Engineer: What is the target, and where on it does the binder sit?

Analyst: It is a Halobacterial output domain-containing protein from Haloarchaeobius, and the sequence may be one domain of it. The site is mostly helical. Met26, Val29, Pro40 and Leu41 offer greasy surface, while Asp23, Asp48, Asp53 and Asp56 supply negative charge. Strand residues Arg15 and Phe17 lie at one edge.

Engineer: The binder is a nanobody, numbered sequentially along the chain rather than by an antibody scheme. The starting sequences are these.

Target: MHEDEHTESKATVQRQFDFEGIDPSMAVVQTLAEATEQPPLQVETLFDYIDPDALDTLLRSSGHGDFEPVTSVVFSIEERTVTVGCDGFVVVAGP
Starting binder: QVQLVEYGGGSVQAGGYLRLSCVASGSNSSNYAMGWYRQAPGKERELVASILSDYPYPYADSVKGRFTISRDNAKNTVYLQMNSLKPEDTAVYYCAAADLRYRSTIYWGQGTQVTVSS

Predicted complex (target, then binder):
């Protein structure tokens, strides 16, 4: 019998945000901190993995002009996958 | 750009309680992770508890079940309720804040002395 019940780092956390009131980069930080369950002042910063200003710019570029807008950004932080949608959802999955 | 001021330190006998508060100014405090460090004489500074927004995260093992961190965003204030105090909790307690999006310096308060006598 293969049980993963004692594997600590397998939480998936998802949250819905209003990007009118919070930057996407901050929403990611909050969701990631919850998923890792580590003290926030002991975790590495988002900048170590992705440029927060670039993330915010991409998700707030809502199809201005002739291009289809970016609908989501997916990137990895160590063993976790982070998905950030322009509609305000944030998912931290894994490992 | 963030100023932190601690209140509530003092002297108490073992088994007693204290409540520390830390008032933040000069920033959007909801964007910062905040917490408490302590430094006893001759020891390294250690993280005691931290909170992001309204969500508290795991405490140091030495204080679990005795200390509680909480936050009042309307007052830009973070609290540390310290119950069942022990002489080993004697230290200077520092409020700390950092923006976890960037490689930012941790901002520190001036510290408040907590003394627990036998």
């Amino acid at each position: 019998m293969h049980e993963d019940e004692h594997t600590e780092s397998k939480a998936t956390v998802q949250r819905q945000f209003d990007f009118e009131g919070i930057d996407p980069s901050m929403a990611v930080v909050q969701t990631l901190a919850e998923a890792t369950e580590q003290p926030p002042l002991q975790v590495e910063t988002l900048f170590d993995y992705i440029d927060p200003d670039a993330l915010d710019t991409l998700l707030r570029s809502s199809g201005h002009g002739d291009f289809e807008p970016v609908t989501s950004v997916v990137f990895s932080i160590e063993e976790r996958t982070v998905t950030v949608g322009c509609d305000g959802f944030v998912v931290v999955a894994g490992p | 750009q963030v100023q932190l001021v601690e209140y509530g330190g003092g002297s108490v006998q073992a088994g007693g309680y204290l409540r520390l508060s830390c008032v933040a100014s000069g920033s959007n405090s909801s964007n910062y992770a905040m917490g408490w460090y302590r430094q006893a004489p001759g020891k390294e500074r250690e993280l005691v508890a931290s909170i992001l927004s309204d969500y508290p995260y795991p405490y140091a093992d030495s204080v679990k079940g005795r200390f509680t961190i909480s936050r009042d965003n309307a007052k830009n204030t973070v609290y540390l309720q310290m119950n069942s105090l022990k002489p080993e909790d004697t230290a200077v307690y520092y409020c700390a804040a950092a923006d976890l999006r960037y490689r930012s310096t941790i901002y520190w308060g001036q510290g408040t002395q907590v003394t627990v006598s036998s």

Analyst: Both the poses and the rankings come from a structure prediction model's score for the interface; no binding has been measured in a laboratory.

Engineer: Trial 1 makes two substitutions, Tyr57 to Phe in CDR2 and Ala96 to Phe in CDR3. What do the old residues do?

Analyst: Tyr57 lies against the target's Ala33, Glu34, Glu37, Gln38, Pro39 and Pro40, and hydrogen-bonds to the backbone of Glu34. Ala96 just grazes Leu41. The double variant is superior by the score and becomes the current lead. Phe57 keeps only Ala33 and Pro40, Phe96 now covers Leu41, and the whole pose shifts. Added aromatic surface on Leu41 may help, but the two changes can't be separated.

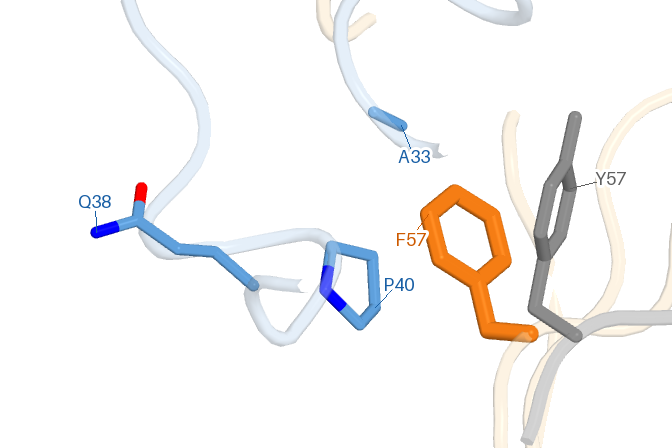
Tyr57 to Phe in trial 1, near target residues Ala33, Gln38 and Pro40, with the old side chain gray, the new one orange and the target's residues blue. These views use one predicted model apiece and draw its polar contacts as dashes; some don't hold up in repeat predictions, and the text doesn't count them.

Engineer: Trial 2 stays in CDR3: Phe96 to Thr and Leu100 to Met. Phe96 covers Leu41, and Leu100 sits on Val29 and Pro40. What happens?

Analyst: This pair is far inferior by the score, so the current lead stands. Thr96 has no steady target contact, while Met100 trades Val29 for Leu41. Losing the aromatic ring on Leu41 probably contributes.

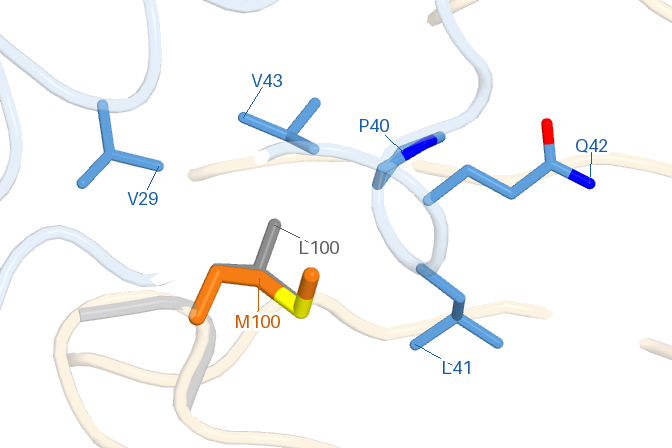
Leu100 to Met in trial 2, with target residues Val29, Pro40 and Leu41.

Engineer: In trial 3, CDR2 changes at Ser50 to Gly and Tyr55 to Ser.

Analyst: Ser50 touches Pro40, and Tyr55 rests on Gln30 and Glu34. By the score the variant is far inferior, and it is dropped. Gly50 reaches nothing steadily. Ser55 hydrogen-bonds to Gln30 but loses Glu34. Two smaller side chains likely leave less contact surface.

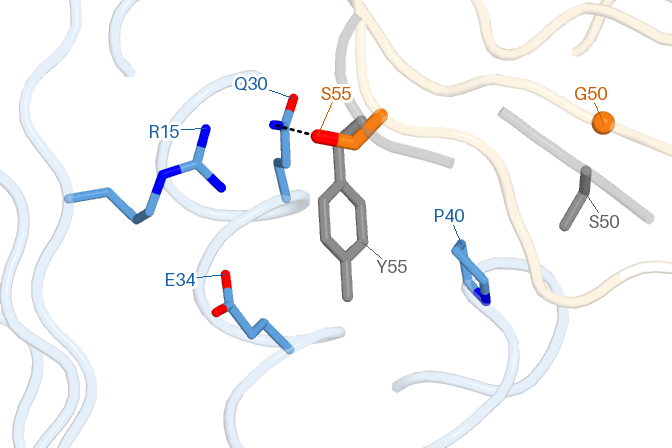
Tyr55 to Ser and Ser50 to Gly in trial 3, with target residues Gln30, Glu34 and Pro40.

Engineer: Trial 4 takes Tyr55 to Gln and Phe57 to Glu, where Tyr55 contacts Gln30 and Glu34 and Phe57 contacts Ala33 and Pro40. Does polarity suit this area?

Analyst: The variant is inferior by the score, and the current lead is kept. Gln55 only skims Arg15 and Gln30, and Glu57 makes no steady contact. Arg103 gives up its salt bridge with Asp48 for hydrogen bonds to the backbones of Pro40 and Val43. A charged Glu is presumably a poor replacement for an aromatic ring beside Ala33 and Pro40.

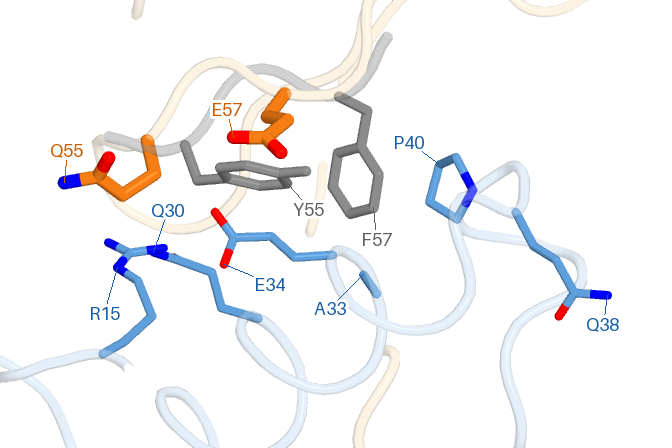
Phe57 to Glu and Tyr55 to Gln in trial 4, with target residues Gln30, Ala33 and Pro40.

Engineer: Trial 5 combines Tyr55 to His with Leu100 to Asn. Tyr55 still meets Gln30 and Glu34, and Leu100 meets Val29 and Pro40.

Analyst: Far inferior by the score, it is not carried forward. His55 keeps Glu34 alone. Asn100 holds both of its neighbors and even adds a hydrogen bond to the backbone of Pro40, while Arg101 gains a salt bridge with Asp23. The contacts don't account for so large a drop.

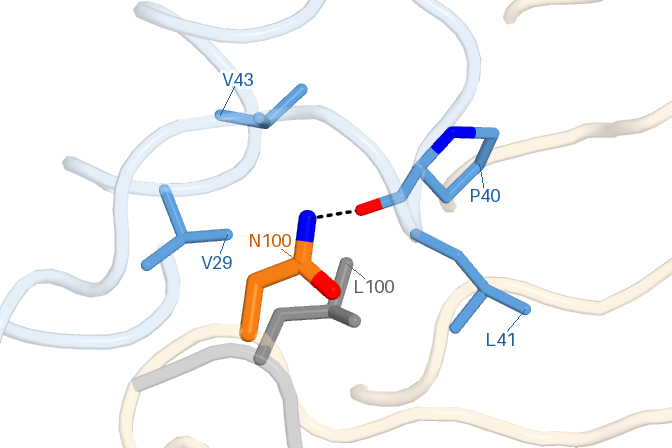
Leu100 to Asn in trial 5, with target residues Val29 and Pro40.

Engineer: For trial 6, the substitutions are Ser50 to Asp and Leu52 to Pro, both in CDR2.

Analyst: Ser50 touches Pro40; Leu52 lies on Met26, Val29 and Gln30. The result is inferior by the score, leaving the current lead in place. Asp50 still touches Pro40, but Pro52 loses Val29, and Tyr55 loses Gln30. The thinner contact around the helix may matter, though neither change is isolated.

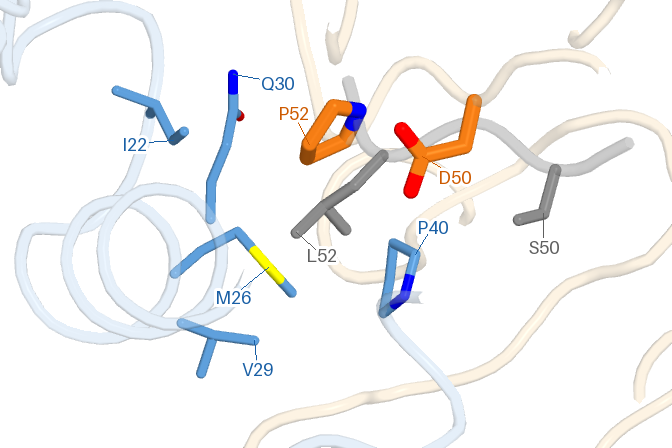
Leu52 to Pro and Ser50 to Asp in trial 6, with target residues Met26, Val29, Gln30 and Pro40.

Engineer: Trial 7 turns to two arginines in CDR3: Arg101 to Ser and Arg103 to Thr. What is at stake?

Analyst: Arg101 hydrogen-bonds to Ser25, forms a salt bridge with Asp56, and lies along Ser25, Met26, Val29 and Pro52. Its backbone also pairs with those of Leu46 and Phe47. Arg103 contacts Thr45 and forms a salt bridge with Asp48. With both replaced, the design is far inferior by the score and is set aside. The model settles on no reliable arrangement, so new contacts can't be read. Removing two positive charges from an acidic area is a likely cause.

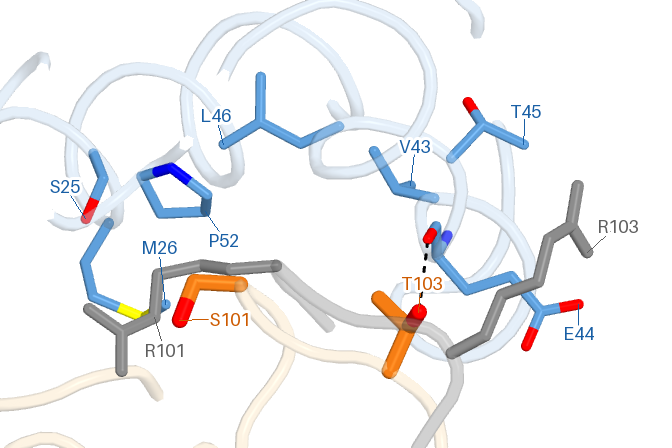
Arg101 to Ser and Arg103 to Thr in trial 7, with target residues Ser25, Met26, Thr45 and Pro52.

Engineer: Trial 8 moves the charges around, with Tyr102 to Arg and Arg103 to Glu. Tyr102 lies on Phe47 and Pro52 and hydrogen-bonds to Asp53; Arg103 pairs with Asp48.

Analyst: That swap is far inferior by the score, so nothing changes in the current lead. Arg102 does form a salt bridge with Asp53, yet Glu103 merely brushes Thr45. Placing a negative side chain where Arg103 met Asp48 probably brings repulsion.

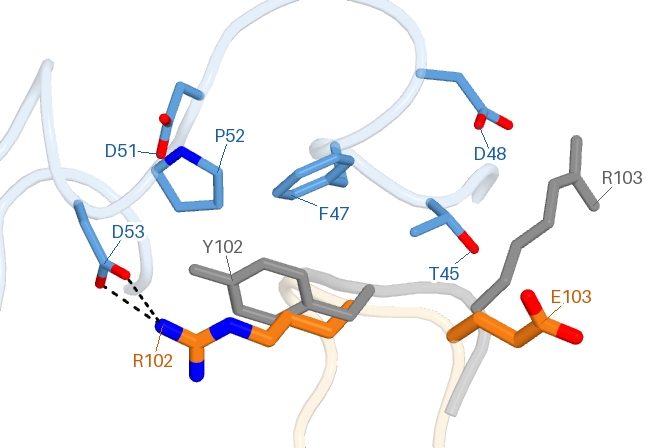
Tyr102 to Arg and Arg103 to Glu in trial 8, with target residues Thr45, Phe47, Asp48 and Asp53.

Engineer: Trial 9 keeps Arg103 but takes Ala98 to Phe and Arg101 to Ser.

Analyst: Ala98 has only slight contact with Leu41, whereas Arg101 holds the Ser25 and Asp56 interactions already described. By the score, this version is far inferior and goes no further. Its pose is too uncertain to interpret. Loss of the positive charge at 101 is one plausible factor; the bulk added at 98 is not separated from it.

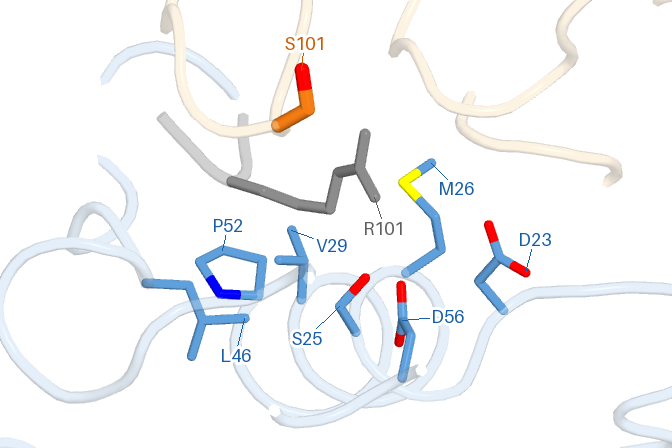
Arg101 to Ser in trial 9, laid onto the earlier design's pose, with target residues Ser25, Met26, Pro52 and Asp56.

Engineer: Could a large aromatic stand in for that arginine? Trial 10 has Arg101 to Tyr, along with Phe57 to Pro.

Analyst: Arg101 has the same contacts as before, and Phe57 sits on Ala33 and Pro40. The pair is far inferior by the score, and the current lead remains. Again no dependable pose emerges. Tyr lacks arginine's positive charge, which may be part of the reason, but Pro57 also removes an aromatic ring.

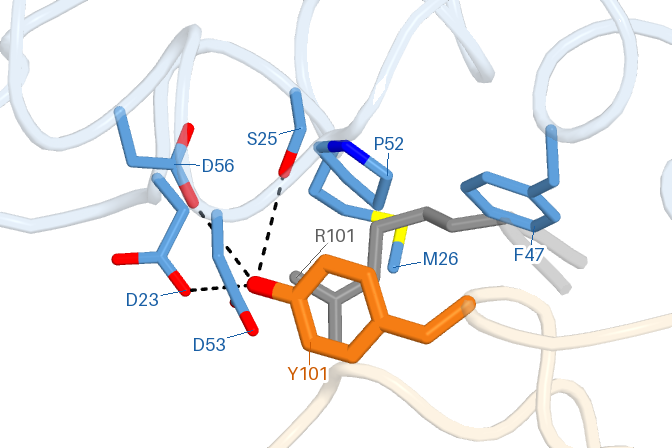
Arg101 to Tyr in trial 10, with target residues Ser25, Met26, Pro52 and Asp56.

Engineer: Trial 11 asks for Phe57 to Leu and, in CDR3, Ile106 to Trp. Phe57 contacts Ala33 and Pro40, and Ile106 contacts Leu41.

Analyst: Both replacements are hydrophobic, yet the variant is far inferior by the score and isn't adopted. The predicted placement is unreliable, so its contacts say nothing useful. The much larger Trp106 may not fit against Leu41, but Leu57 could equally be responsible.

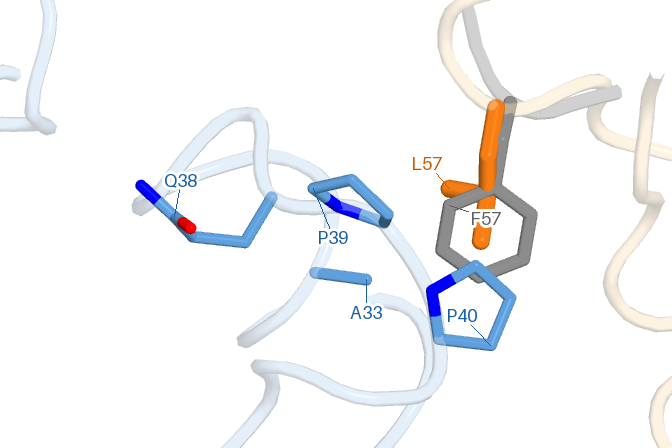
Phe57 to Leu in trial 11, with target residues Ala33, Pro39 and Pro40.

Engineer: Trial 12 puts Tyr55 to Arg together with Arg103 to Thr.

Analyst: Tyr55 touches Gln30 and Glu34; Arg103 touches Thr45 and pairs with Asp48. The outcome is inferior by the score, and the current lead holds. Arg55 gains a salt bridge with Glu34 but lies close to Arg15, a like charge. Thr103 hardly meets Thr45. The lost charge pairing with Asp48 may outweigh the new one.

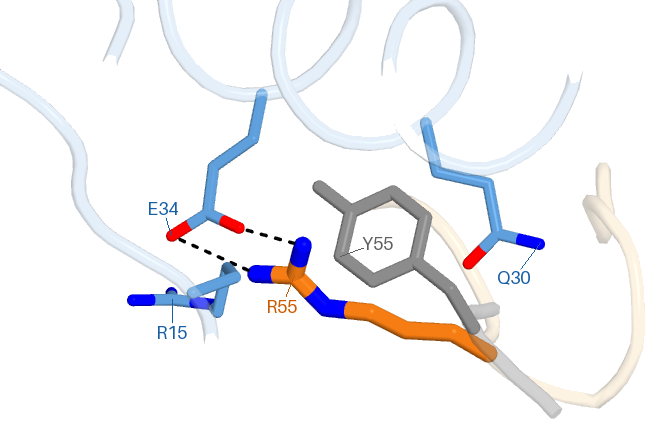
Tyr55 to Arg in trial 12, with target residues Arg15, Gln30 and Glu34.

Engineer: In trial 13 the substitutions are Asn31 to Trp in CDR1 and Phe57 to Arg in CDR2.

Analyst: Asn31 lightly touches Asp23 and Met26, and Phe57 rests on Ala33 and Pro40. Together the changes are far inferior by the score, and they are discarded. The model gives no trustworthy pose. Exchanging an aromatic for a charge at 57 may hurt, but Trp31 could too.

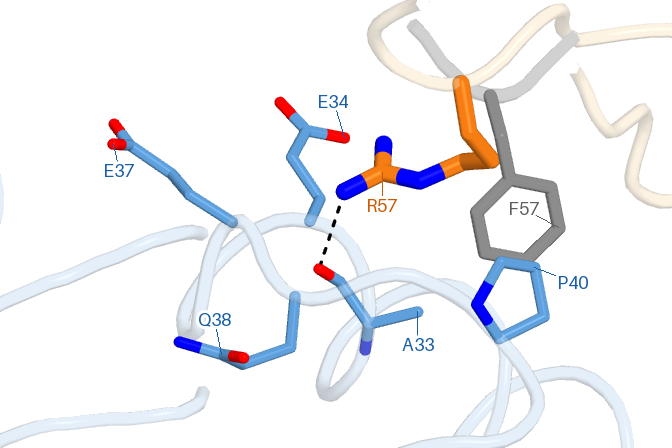
Phe57 to Arg in trial 13, with target residues Ala33, Glu34 and Pro40.

Engineer: Trial 14 has Tyr102 to Phe and Arg103 to Phe. Tyr102 touches Phe47 and Pro52 and hydrogen-bonds to Asp53; Arg103 has its Asp48 salt bridge.

Analyst: Inferior by the score, this version leaves the current lead unchanged. Phe102 keeps Phe47 and Pro52 and lies against Asp53 without the hydrogen bond. Phe103 moves onto Phe47. Greasy contact probably doesn't repay the polar and charged interactions lost.

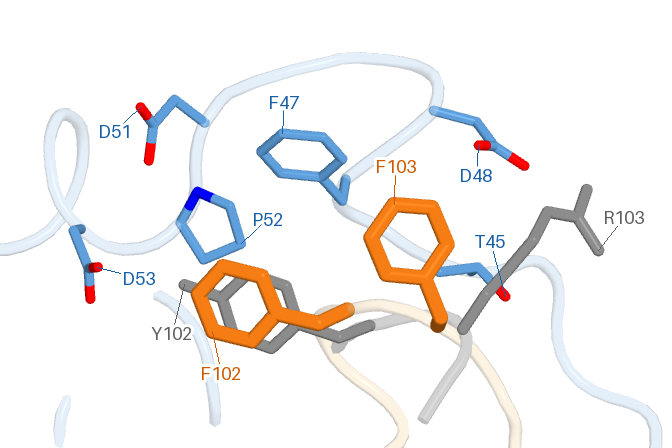
Tyr102 to Phe and Arg103 to Phe in trial 14, with target residues Phe47, Asp48, Pro52 and Asp53.

Engineer: Trial 15 pairs Arg101 to Ser with Arg103 to Gly.

Analyst: The old arginines hold Asp56 and Asp48 respectively, alongside their other contacts. Their replacement is far inferior by the score and is rejected. This time the pose can be read: Ser101 keeps Pro52 and a backbone pairing with Phe47, while Gly103 has only faint contact with Thr45. Both salt bridges are gone, a likely reason for the drop.

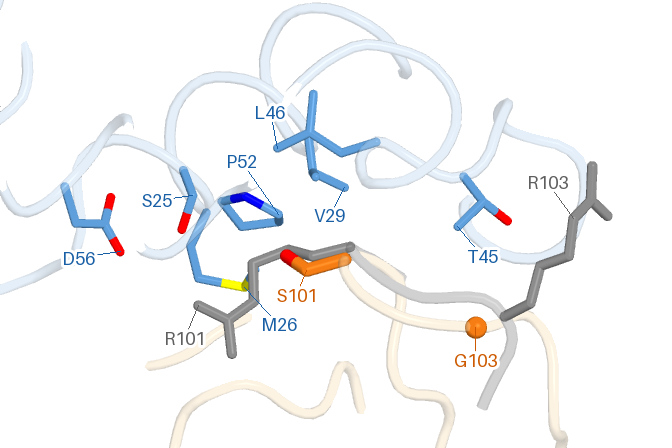
Arg101 to Ser and Arg103 to Gly in trial 15, with target residues Ser25, Thr45, Pro52 and Asp56.

Engineer: For trial 16, take Tyr55 to Thr and Leu100 to Lys. Tyr55 covers Gln30 and Glu34; Leu100 covers Val29 and Pro40.

Analyst: Far inferior by the score, the pair is left out. Thr55 hydrogen-bonds to Gln30 without Tyr's broader contact. Lys100 touches Pro40 and Leu41 and hydrogen-bonds to the backbone of Val43, but leaves Val29. A charged side chain may suit this greasy spot poorly, despite the added hydrogen bonds.

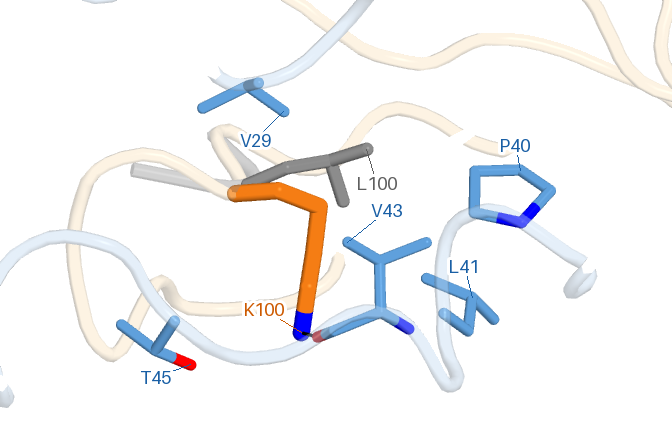
Leu100 to Lys in trial 16, with target residues Val29, Pro40, Leu41 and Val43.

Engineer: Trial 17 returns to CDR2, with Leu52 to Val and Ser53 to Arg.

Analyst: Leu52 contacts Met26, Val29 and Gln30, while Ser53 scarcely reaches Ile22 and Gln30. The variant is superior by the score and becomes the current lead. Val52 retains only Met26, but Arg53 lies on Gly21 and Ile22. Tyr55 now hydrogen-bonds to the backbone of Asp18, and the backbones of Tyr55 and Pro56 hydrogen-bond to Gln30. The longer side chain at 53 may extend the interface, though its effect isn't isolated.

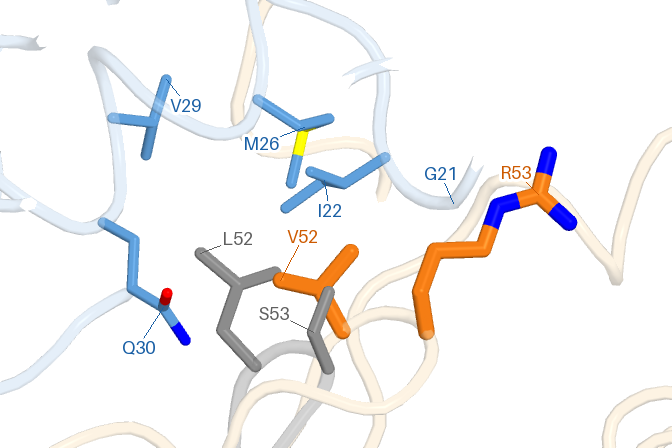
Leu52 to Val and Ser53 to Arg in trial 17, with target residues Gly21, Ile22, Met26 and Gln30.

Engineer: Trial 18 builds on that with Val52 to Gln and Ile106 to Val. Val52 touches Met26, and Ile106 touches Leu41.

Analyst: Superior by the score, this design takes over as the current lead. Gln52 stays on Met26 and hydrogen-bonds to its backbone and to Gln30. Val106 keeps Leu41. Arg53 gains Met26 and a salt bridge with Asp23. The polar Gln52 plausibly helps by adding hydrogen bonds, although Val106 changes at the same time.

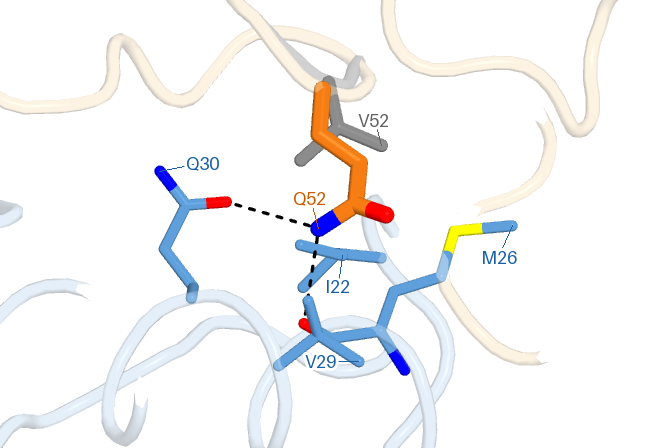
Val52 to Gln in trial 18, with target residues Met26, Val29 and Gln30.

Engineer: Trial 19 changes Asp54 to Met and Tyr55 to Gln. What does each do in the current lead?

Analyst: Asp54 has no steady target contact. Tyr55 covers Phe17, Ile22 and Gln30, hydrogen-bonds to the backbone of Asp18, and uses its own backbone to reach Gln30. The new version is far inferior by the score, so the current lead survives. Met54 also touches nothing steadily. Gln55 keeps Ile22 and Gln30 but loses Phe17 and both hydrogen bonds, and Gln52 loses its bond to the backbone of Met26. The missing aromatic ring is a likely contributor.

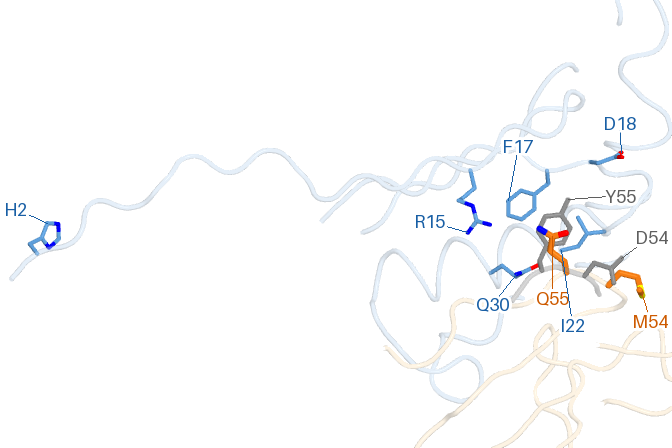
Tyr55 to Gln and Asp54 to Met in trial 19, with target residues Phe17, Asp18, Ile22 and Gln30.

Engineer: So which design leads overall?

Analyst: The one from trial 18. It carries Leu52 to Gln, Ser53 to Arg, Tyr57 to Phe, Ala96 to Phe and Ile106 to Val. It is far superior to the start by the score, and its modelled interface is confident.

Final binder: QVQLVEYGGGSVQAGGYLRLSCVASGSNSSNYAMGWYRQAPGKERELVASIQRDYPFPYADSVKGRFTISRDNAKNTVYLQMNSLKPEDTAVYYCFAADLRYRSTVYWGQGTQVTVSS

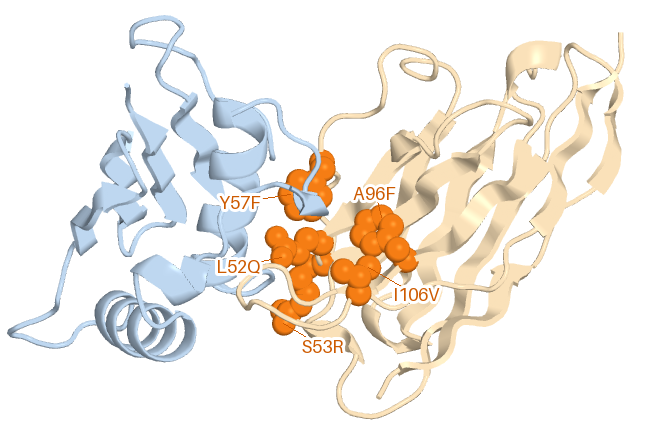
The whole final complex, with the target pale blue, the binder pale orange, and the side chains that differ from the start as orange spheres.

Engineer: What does this target want from a binder?

Analyst: The predictions favor positive charge toward the target's acids. Arg101 serves Asp56, Arg103 serves Asp48, and Arg53 serves Asp23. Every replacement tried at 101 or 103 ranks lower, always alongside another change. Tyr102 adds aromatic contact and a hydrogen bond to Asp53; neither Arg nor Phe there comes with a better rank.

They also favor aromatics at 55, 57 and 96. Tyr55 spans Phe17, Ile22 and Gln30, and its smaller, polar or charged replacements all rank lower. Phe57 covers Val29, Gln30, Ala33 and Pro40, while Phe96 covers Leu41. Leu100 suits the greasy surface of Val29, Pro40 and Leu41 better than the Met, Asn or Lys variants, with the caveat that each had a partner substitution.

Position 52 is more flexible: Val and then Gln appear in improved designs, Pro in a weaker one. At 106, modest Val accompanies a gain and bulky Trp a loss. The predictions advise against stripping the CDR3 arginines, putting acid at 103, or trading the CDR2 aromatics for small or charged side chains. Since every trial changes two residues, these are well-supported leads for single-substitution tests, not isolated effects.